Designing an antibody Fv against ribosomal RNA large subunit methyltransferase H

The starting design is an antibody Fv that sits against a mostly helical surface of bacterial ribosomal RNA large subunit methyltransferase H. None of these binders has been made or assayed, so every structure and binding effect is a prediction.

Target: MAKMIFLTVGSLKNKACLALQEEYLGRIRHYTSCELIEARDATQKIPESENLLKKIGSGDFVVLLDEKGKTVSSTGLAQQIQKWNGQGLKRVVWIVGGAFGVAEEIKKKANLVLSLSSLTLPHELARVVFFEQIYRAFTILKGEKYHHE

Starting design: VH: EVQLQESGPSLVKPSQTLSLTCSVTGDSIKNQMWSWIRKFPGNKLEYMGYIFDPDNPFYHPSLKSRISITRDTSKNQYYLQLNSVTTEDTATYYCASFEGDVWGAGTTVTVSS VL: DIVLTQSPATLSVTPGDSVSLSCRASQSIRVSLHWYQQKSHESPRLLIKYASILNSGIPSRFSGSGSGTDFTLSINSVETEDFGMYFCQQTYNVNLTFGGGTKLEIK

The predicted pose of the binder on its target:
């Protein structure tokens, strides 16, 4: 299974969001090899996106989370992860942008652009929702009771 | 209200297998992750492992060759087996929820000839 | 293994004193550090989760702080029921570990 890299912008400031991120990351580590990389934030979109780009390697499969991306269900996300397991990818890099979003260069590097929901979410809450949905996807793949249809 | 209760022998001979049962009431064992933890003489705690799903338990690396954690959902119980025990395995054994908010009362196991 | 080093090993205080207990991790564990109390003949009791979040039902005289490698449990005005062992525990990686403990005892 490919290593999952969670590439985010800066640290979470809200203590409750930080705790939830760490809880879900801890749970995800039971299913797959993963790493959280917090790229340096900035005051503007382009410098911030440049900091993200420095963390993307050649040959990485890049998934961008963007409100304008393809909306997926929880089961659809699980199916996508299962598909990557069959493709022999080495690294899957998930980009969760900051409050500014990401520059067009990041969007051009993305192999897949996904949306968590049609709702607009604050960036810290969106990061927590992202980690919860990754965990949920693994519980679906294993047939666990966490997810209810 | 979730409650946990350990049961099993209080005395085990060296080289034998230690087997303990945790009985869970107030919740289905399928709904959470469940742990085994032990406290040695001298107040040192060791996280032995936990069952994450029926096919993916986690074990402390130092115990991996001789530990097994399993569950029986029909009895709402989960189990610890520790093979080839020595006197160094003398400890109080606890079952607990993974988050650590619910613990059993503990059962003291002595490994002695 | 992530090693958690607690200091001091023993802390002797009079009820009413305010105290701080230290836990240091051998590598960054971000905020995935939890504090437990264990009194004689009792099971461990979760006090603080994720470095600073007070567990439900725990008195407000308990508080936690820190991130990365250095963590502190503080007790404001120690009460007689607070004497016992205190352990830190990390959940950063899958190999969960405890600190060696600090004994809080009456002076």
């Amino acid at each position: 299974m490919a290593k999952m890299i969670f590439l985010t912008v800066g640290s979470l400031k809200n203590k409750a969001c930080l705790a939830l991120q760490e809880e879900y990351l801890g749970r995800i580590r039971h299913y797959t090899s993963c790493e959280l990389i917090e790229a340096r934030d900035a005051t503007q979109k382009i410098p911030e996106s440049e900091n993200l780009l420095k963390k993307i390697g050649s040959g990485d499969f890049v998934v961008l989370l963007d409100e304008k991306g393809k909306t997926v269900s929880s089961t659809g996300l699980a199916q996508q992860i299962q598909k990557w397991n069959g493709q022999g990818l080495k690294r899957v890099v998930w980009i969760v942008g900051g409050a500014f979003g990401v520059a067009e260069e990041i969007k051009k590097k993305a192999n897949l652009v996904l949306s968590l929901s049609s709702l607009t979410l604050p960036h810290e809450l969106a990061r927590v929702v992202f980690f919860e949905q990754i965990y949920r996807a693994f519980t679906i793949l294993k047939g666990e009771k966490y997810h209810h249809e | 209200e979730v409650q946990l209760q350990e049961s099993g022998p209080s005395l085990v001979k060296p080289s034998q297998t230690l087997s303990l049962t945790c009985s869970v009431t107030g919740d289905s064992i399928k709904n959470q992750m469940w742990s085994w933890i032990r406290k040695f003489p001298g107040n040192k705690l060791e996280y032995m492992g936990y069952i994450f799903d029926p096919d993916n338990p986690f074990y402390h690396p130092s115990l991996k060759s001789r530990i097994s954690i399993t569950r029986d959902t029909s009895k709402n119980q989960y189990y610890l087996q520790l093979n080839s025990v020595t006197t160094e395995d003398t400890a109080t054994y606890y079952c607990a929820s993974f988050e650590g908010d619910v613990w059993g009362a503990g059962t003291t196991v002595t490994v002695s000839s | 293994d992530i090693v958690l080093t607690q200091s001091p090993a023993t802390l002797s205080v009079t009820p009413g004193d305010s105290v701080s207990l230290s836990c240091r991790a051998s590598q960054s564990i971000r905020v995935s550090l939890h504090w437990y109390q264990q009194k004689s003949h009792e099971s461990p009791r979760l006090l603080i989760k994720y470095a600073s979040i007070l567990n439900s039902g725990i008195p407000s005289r308990f508080s936690g702080s820190g991130s990365g490698t250095d963590f502190t449990l503080s007790i404001n005005s120690v009460e007689t029921e607070d004497f016992g062992m205190y352990f830190c525990q990390q959940t950063y990686n899958v190999n969960l570990t405890f600190g060696g403990g600090t004994k809080l005892e009456i002076k």

Numbering is sequential along each chain. Binder residues are marked VH or VL, and unmarked residues belong to the target.

VH Tyr50 hydrogen-bonds to His30, and VH Phe52 lies against His30 and Tyr31. Arg27 touches VH Met33 and pairs with VH Glu99. VL Arg30 forms salt bridges with Glu22 and Glu38, while VL Tyr50 covers Ala19, Glu22 and Glu23. Like charges also meet, including VH Asp53 and Glu144. Each variant is built on and compared with the working design, the best so far.

1. Q: What follows from VH M33A with VL S52F/Y92F/N95H? A: The set is predicted to be beneficial and becomes the working design. VH Ala33 meets His30 where methionine met Arg27, and VH Phe98 joins it. VL Phe52 rests on Lys15 and Ala19, whereas serine only grazed Lys15. VL Phe92 keeps a backbone hydrogen bond to Arg29, and VL His95 makes no lasting contact. Elsewhere, VL Ser32 gains a hydrogen bond to Glu22 and VH Asp53 leaves Glu144. Added packing and less repulsion may both help.

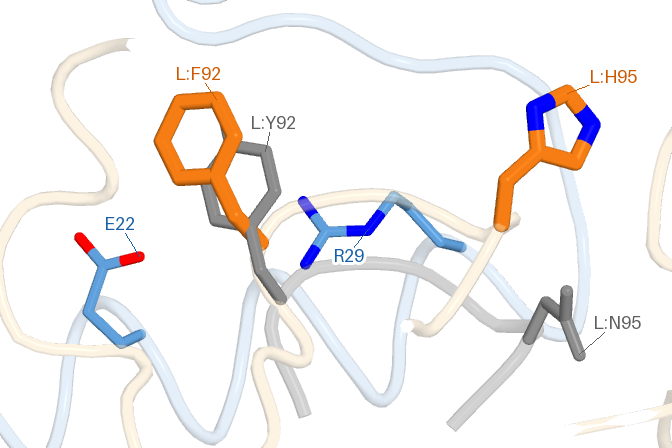
VL Y92F/N95H near Glu22 and Arg29, with old side chains gray, new ones orange and target residues blue. Throughout, dashed lines are the polar contacts of just the one model drawn; only those that persist from model to model count as bonds in the text.

2. Q: How does VL F52Y/F92L fare? A: It is predicted to diminish binding and is dropped. VL Tyr52 adds a hydrogen bond to the Lys15 backbone but gives up Ala19, which VL Ile53 takes over. VL Leu92 retains the backbone bond to Arg29. The new polar contact apparently cannot offset the altered packing or the loss of the VL Phe92 ring.

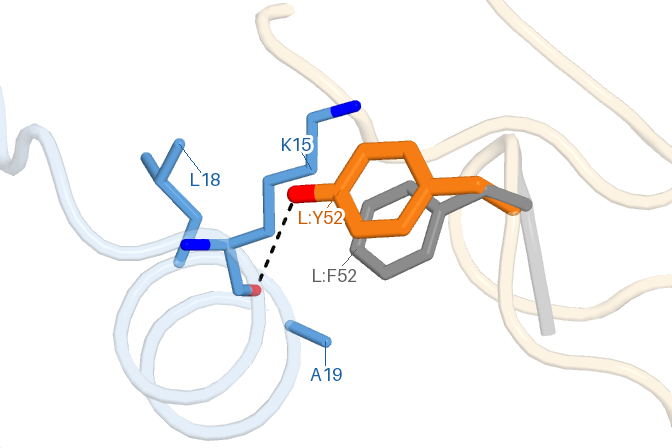
VL F52Y beside Lys15, Leu18 and Ala19.

3. Q: What about VH Y50F with VL S32W/Y50E/F52L? A: This variant is computed to be strongly unfavorable and is discarded. No reliable placement emerges, so only the old contacts offer clues. The changes remove the hydroxyls that bonded to His30 and Glu22, and VL Glu50 would bring a negative charge close to Glu22 and Glu23.

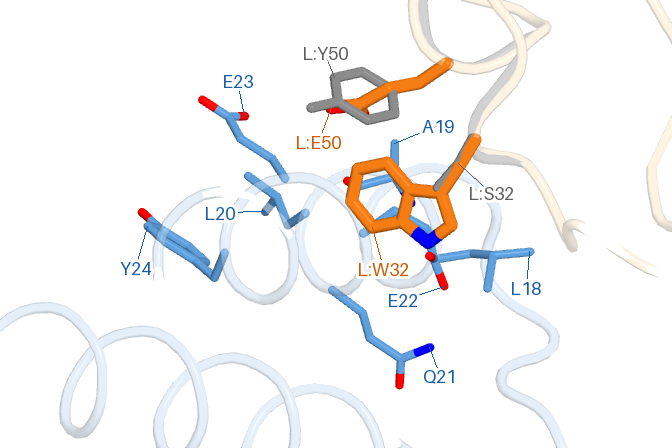
VL S32W/Y50E, overlaid on the earlier design's pose, near Ala19, Glu22 and Glu23.

4. Q: What does VH N31D/F98W do? A: The pair is predicted to boost binding and is carried forward. VH Trp98 contacts His30 as phenylalanine did, perhaps more fully with its broader ring. VH Asp31 leans on Glu144, where asparagine had no regular partner, although this brings two acids together. Neither change can be credited alone.

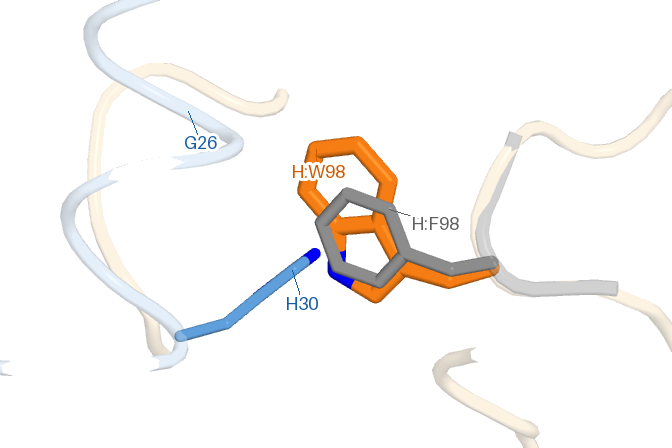
VH F98W with Gly26 and His30.

5. Q: How does VH Y50L/F52L/F58W with VL F92S compare? A: It is predicted to be highly deleterious, so the working design stands. VH Leu50 loses tyrosine's hydrogen bond and scarcely reaches His30, a plausible cost. VH Leu52 still meets His30 and Tyr31, and VL Ser92 keeps the backbone bond. VH Trp58 loses a faint contact with Arg29, and VL Phe52 slips off Ala19.

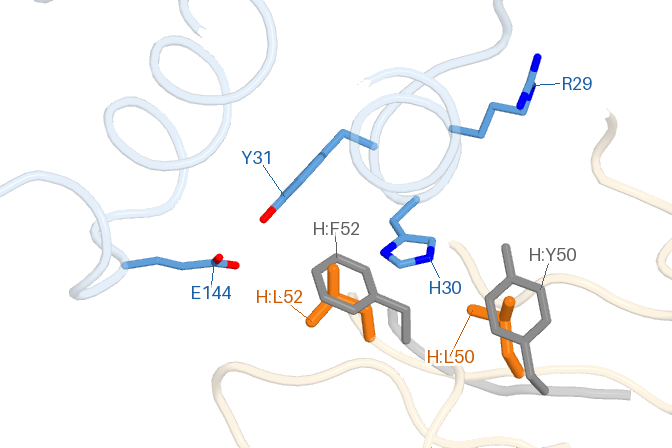
VH Y50L/F52L near Arg29, His30 and Tyr31.

6. Q: What is the effect of VH W98T with VL F92N? A: The combination is computed to be unfavorable and is set aside. VH Thr98 loses tryptophan's contact with His30, probably because it is too short. VL Asn92 preserves the backbone bond to Arg29, though losing that ring may matter too.

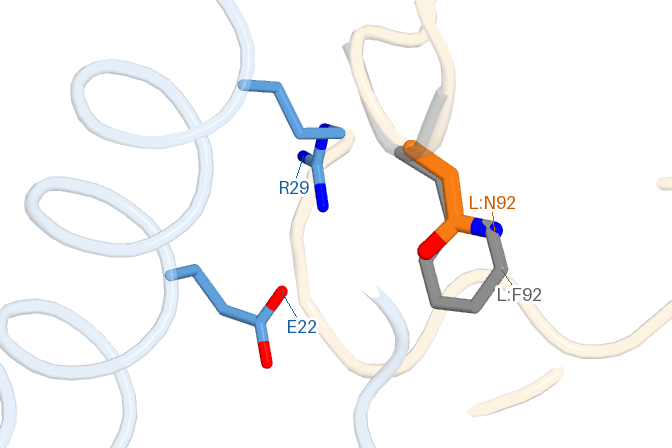
VL F92N beside Glu22 and Arg29.

7. Q: Where does VH D31S/F52L with VL N93Q/V94Y lead? A: It is predicted to diminish binding sharply and is not kept. VH Ser31 only brushes Glu144, VL Gln93 loses a marginal contact with Arg29, and VL Arg30 leaves Leu36. Yet VH Leu52 holds His30 and Tyr31, and VL Tyr94 adds a hydrogen bond to the Thr32 backbone. These mixed shifts do not explain so large a drop.

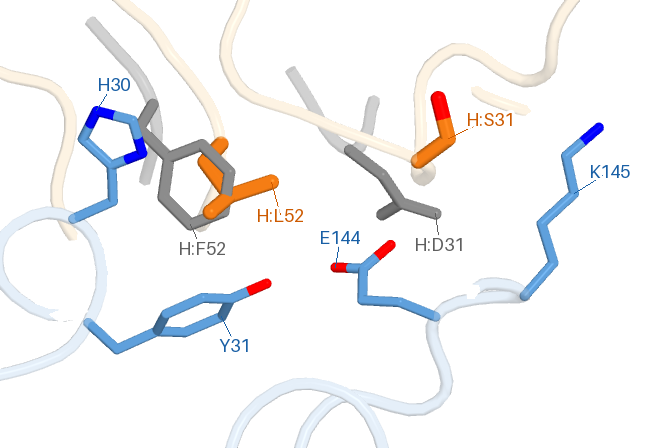
VH D31S/F52L with His30, Tyr31, Glu144 and Lys145.

8. Q: And VH F52L with VL F92L/V94Y/L96Y? A: This variant is predicted to be deleterious and is left behind. Both new leucines keep their predecessors' contacts, VL Tyr94 reaches the Thr32 backbone, and VL Tyr96 finds no steady partner. Contacts with Gly26 and Arg27 appear, but VH Tyr50 loses its hydrogen bond to His30 and VL Val31 leaves Glu22. The interface seems to shift, with no clear single cause.

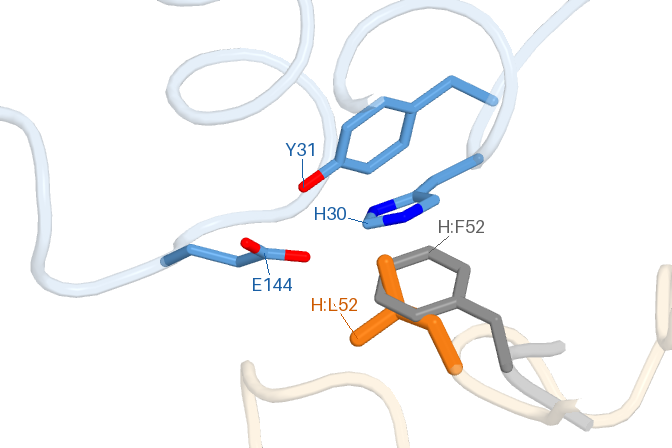
VH F52L near His30, Tyr31 and Glu144.

9. Q: What comes of VH A33T/Y50N with VL Y50F/F92R? A: The result is computed to be very unfavorable, and the working design stays. VH Asn50 no longer engages His30, although VH Thr33 now hydrogen-bonds to it. VL Phe50 covers the same residues as tyrosine. VL Arg92 keeps the backbone bond but puts a positive charge beside Arg29. That repulsion and the missing VH ring are likely costs.

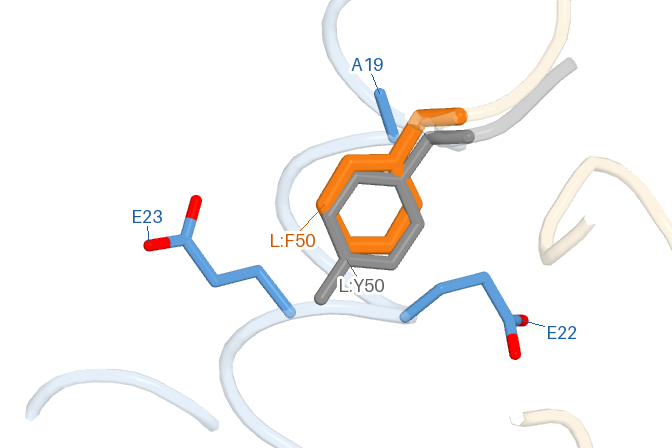
VL Y50F against Ala19, Glu22 and Glu23.

10. Q: How does VH D31P/F52W with VL Y50R/F92H turn out? A: It is predicted to diminish binding and is not adopted. VH Trp52 adds Arg27 packing and a hydrogen bond to Tyr31, VL Arg50 trades Glu22 packing for a salt bridge with Glu23, and VL His92 keeps the backbone bond. However, VH Pro31 abandons Glu144 and VH Ala33 loses His30. The lost packing may outweigh the new bonds.

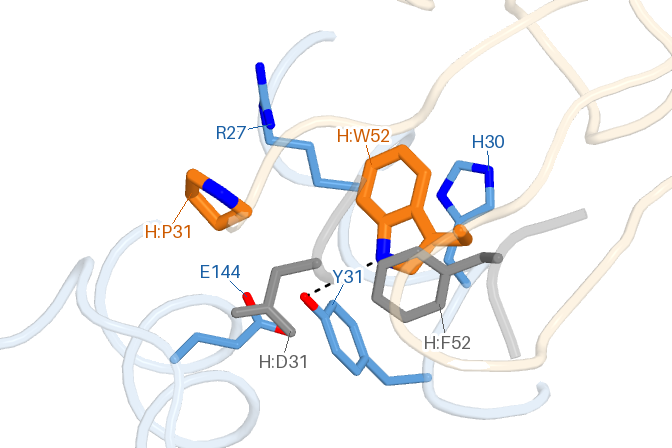
VH D31P/F52W with Arg27, His30, Tyr31 and Glu144.

11. Q: What happens with VL R30K/F52M/I53V/N93K? A: The set is predicted to be severely deleterious and is rejected. Its modelled position is too uncertain to read contacts from. VL Arg30 had paired with Glu22 and lain against Leu36, and lysine may not reproduce that fit despite its matching charge. The VL Phe52 ring over Lys15 and Ala19 is also gone.

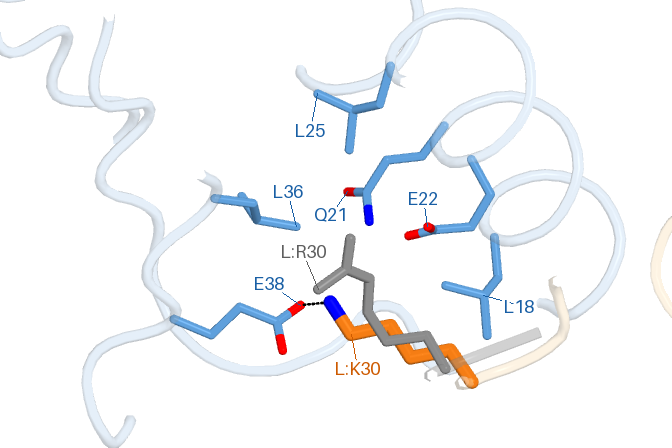
VL R30K near Glu22, Leu36 and Glu38.

12. Q: What does VH Q32R/P57K with VL A51N/I53V bring? A: It is computed to be favorable and becomes the working design. VL Val53 skims Ala19 as isoleucine did, and the other changed residues make no stable target contact. VH Phe52 gains Lys142 and VH Trp98 gains Gly26, while VH Tyr50 loses its hydrogen bond and VL Phe52 leaves Ala19. The benefit is presumably indirect, perhaps through loop shape.

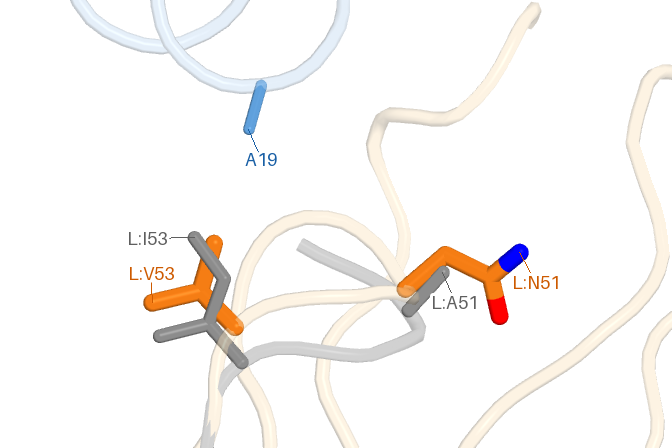
VL A51N/I53V near Ala19.

13. Q: How does VL R30N/S32R/Y50I/T91V perform? A: It is predicted to diminish binding greatly and is discarded. No dependable binding arrangement is found. The changes replace the residues giving Glu22 a salt bridge, a hydrogen bond and aromatic packing, which may undo the VL foothold. VL Thr91 had only grazed Arg29.

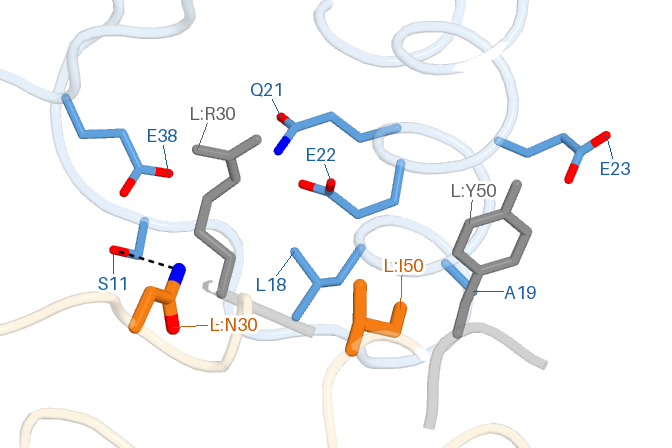
VL R30N/Y50I with Ala19, Glu22, Glu23 and Glu38.

14. Q: What about VH F52L with VL V94L? A: The pair is predicted to be roughly neutral, and the working design is unchanged. VH Leu52 keeps Tyr31 but loses His30 and Lys142, while VL Leu94 rests on Arg29 as valine did. New bonds may compensate, since VH Asp55 pairs with Lys142 and VH Asp31 hydrogen-bonds to the Lys145 backbone.

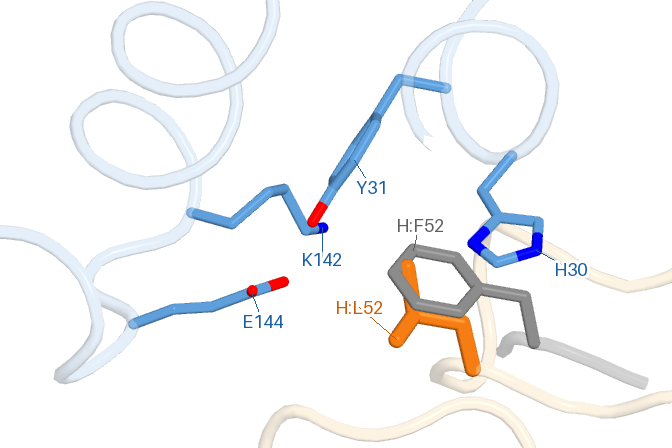
VH F52L beside His30, Tyr31, Lys142 and Glu144.

The best design overall is variant 12, which is predicted to bind far better than the start. It carries VH N31D/Q32R/M33A/P57K/F98W and VL A51N/S52F/I53V/Y92F/N95H.

Final design: VH: EVQLQESGPSLVKPSQTLSLTCSVTGDSIKDRAWSWIRKFPGNKLEYMGYIFDPDNKFYHPSLKSRISITRDTSKNQYYLQLNSVTTEDTATYYCASWEGDVWGAGTTVTVSS VL: DIVLTQSPATLSVTPGDSVSLSCRASQSIRVSLHWYQQKSHESPRLLIKYNFVLNSGIPSRFSGSGSGTDFTLSINSVETEDFGMYFCQQTFNVHLTFGGGTKLEIK

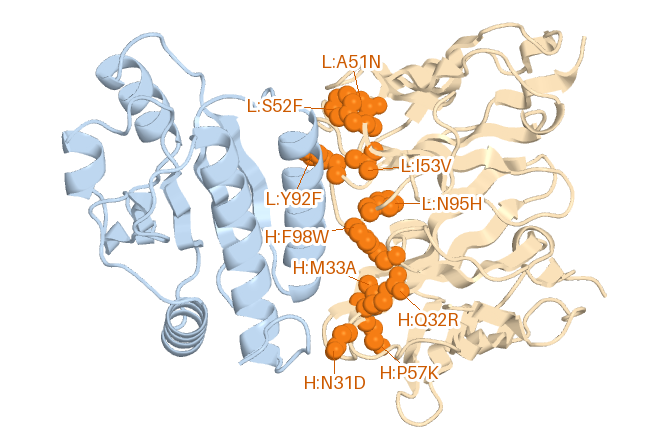
The final complex, with the target pale blue, the binder pale orange and side chains that differ from the start as orange spheres.

The predictions favor a binder that surrounds His30, using a small VH Ala33 and rings at VH Tyr50 and VH Trp98. The VH Tyr50 hydrogen bond appears dispensable. VH position 52 suits a hydrophobic side chain against Tyr31, with leucine tolerated in one setting, and VH Asp53 supplies a negative partner for Lys142.

On the VL side, they favor Arg30 of VL for a salt bridge, VL Ser32 for a hydrogen bond and VL Tyr50 for packing, all directed at Glu22. Nonpolar residues complete the interface, with VL Val31 on Leu18, VL Phe52 on Lys15 and VL Val94 on Arg29. VL Phe92 also seems worth keeping, although its backbone bond survives substitution.

Because changes always come in groups, these preferences are inferences. The predictions argue against shrinking VH Tyr50 or VH Trp98, replacing the partners of Glu22, putting an acid at VL position 50 or a base at VL position 92, and sacrificing packing for an extra polar bond.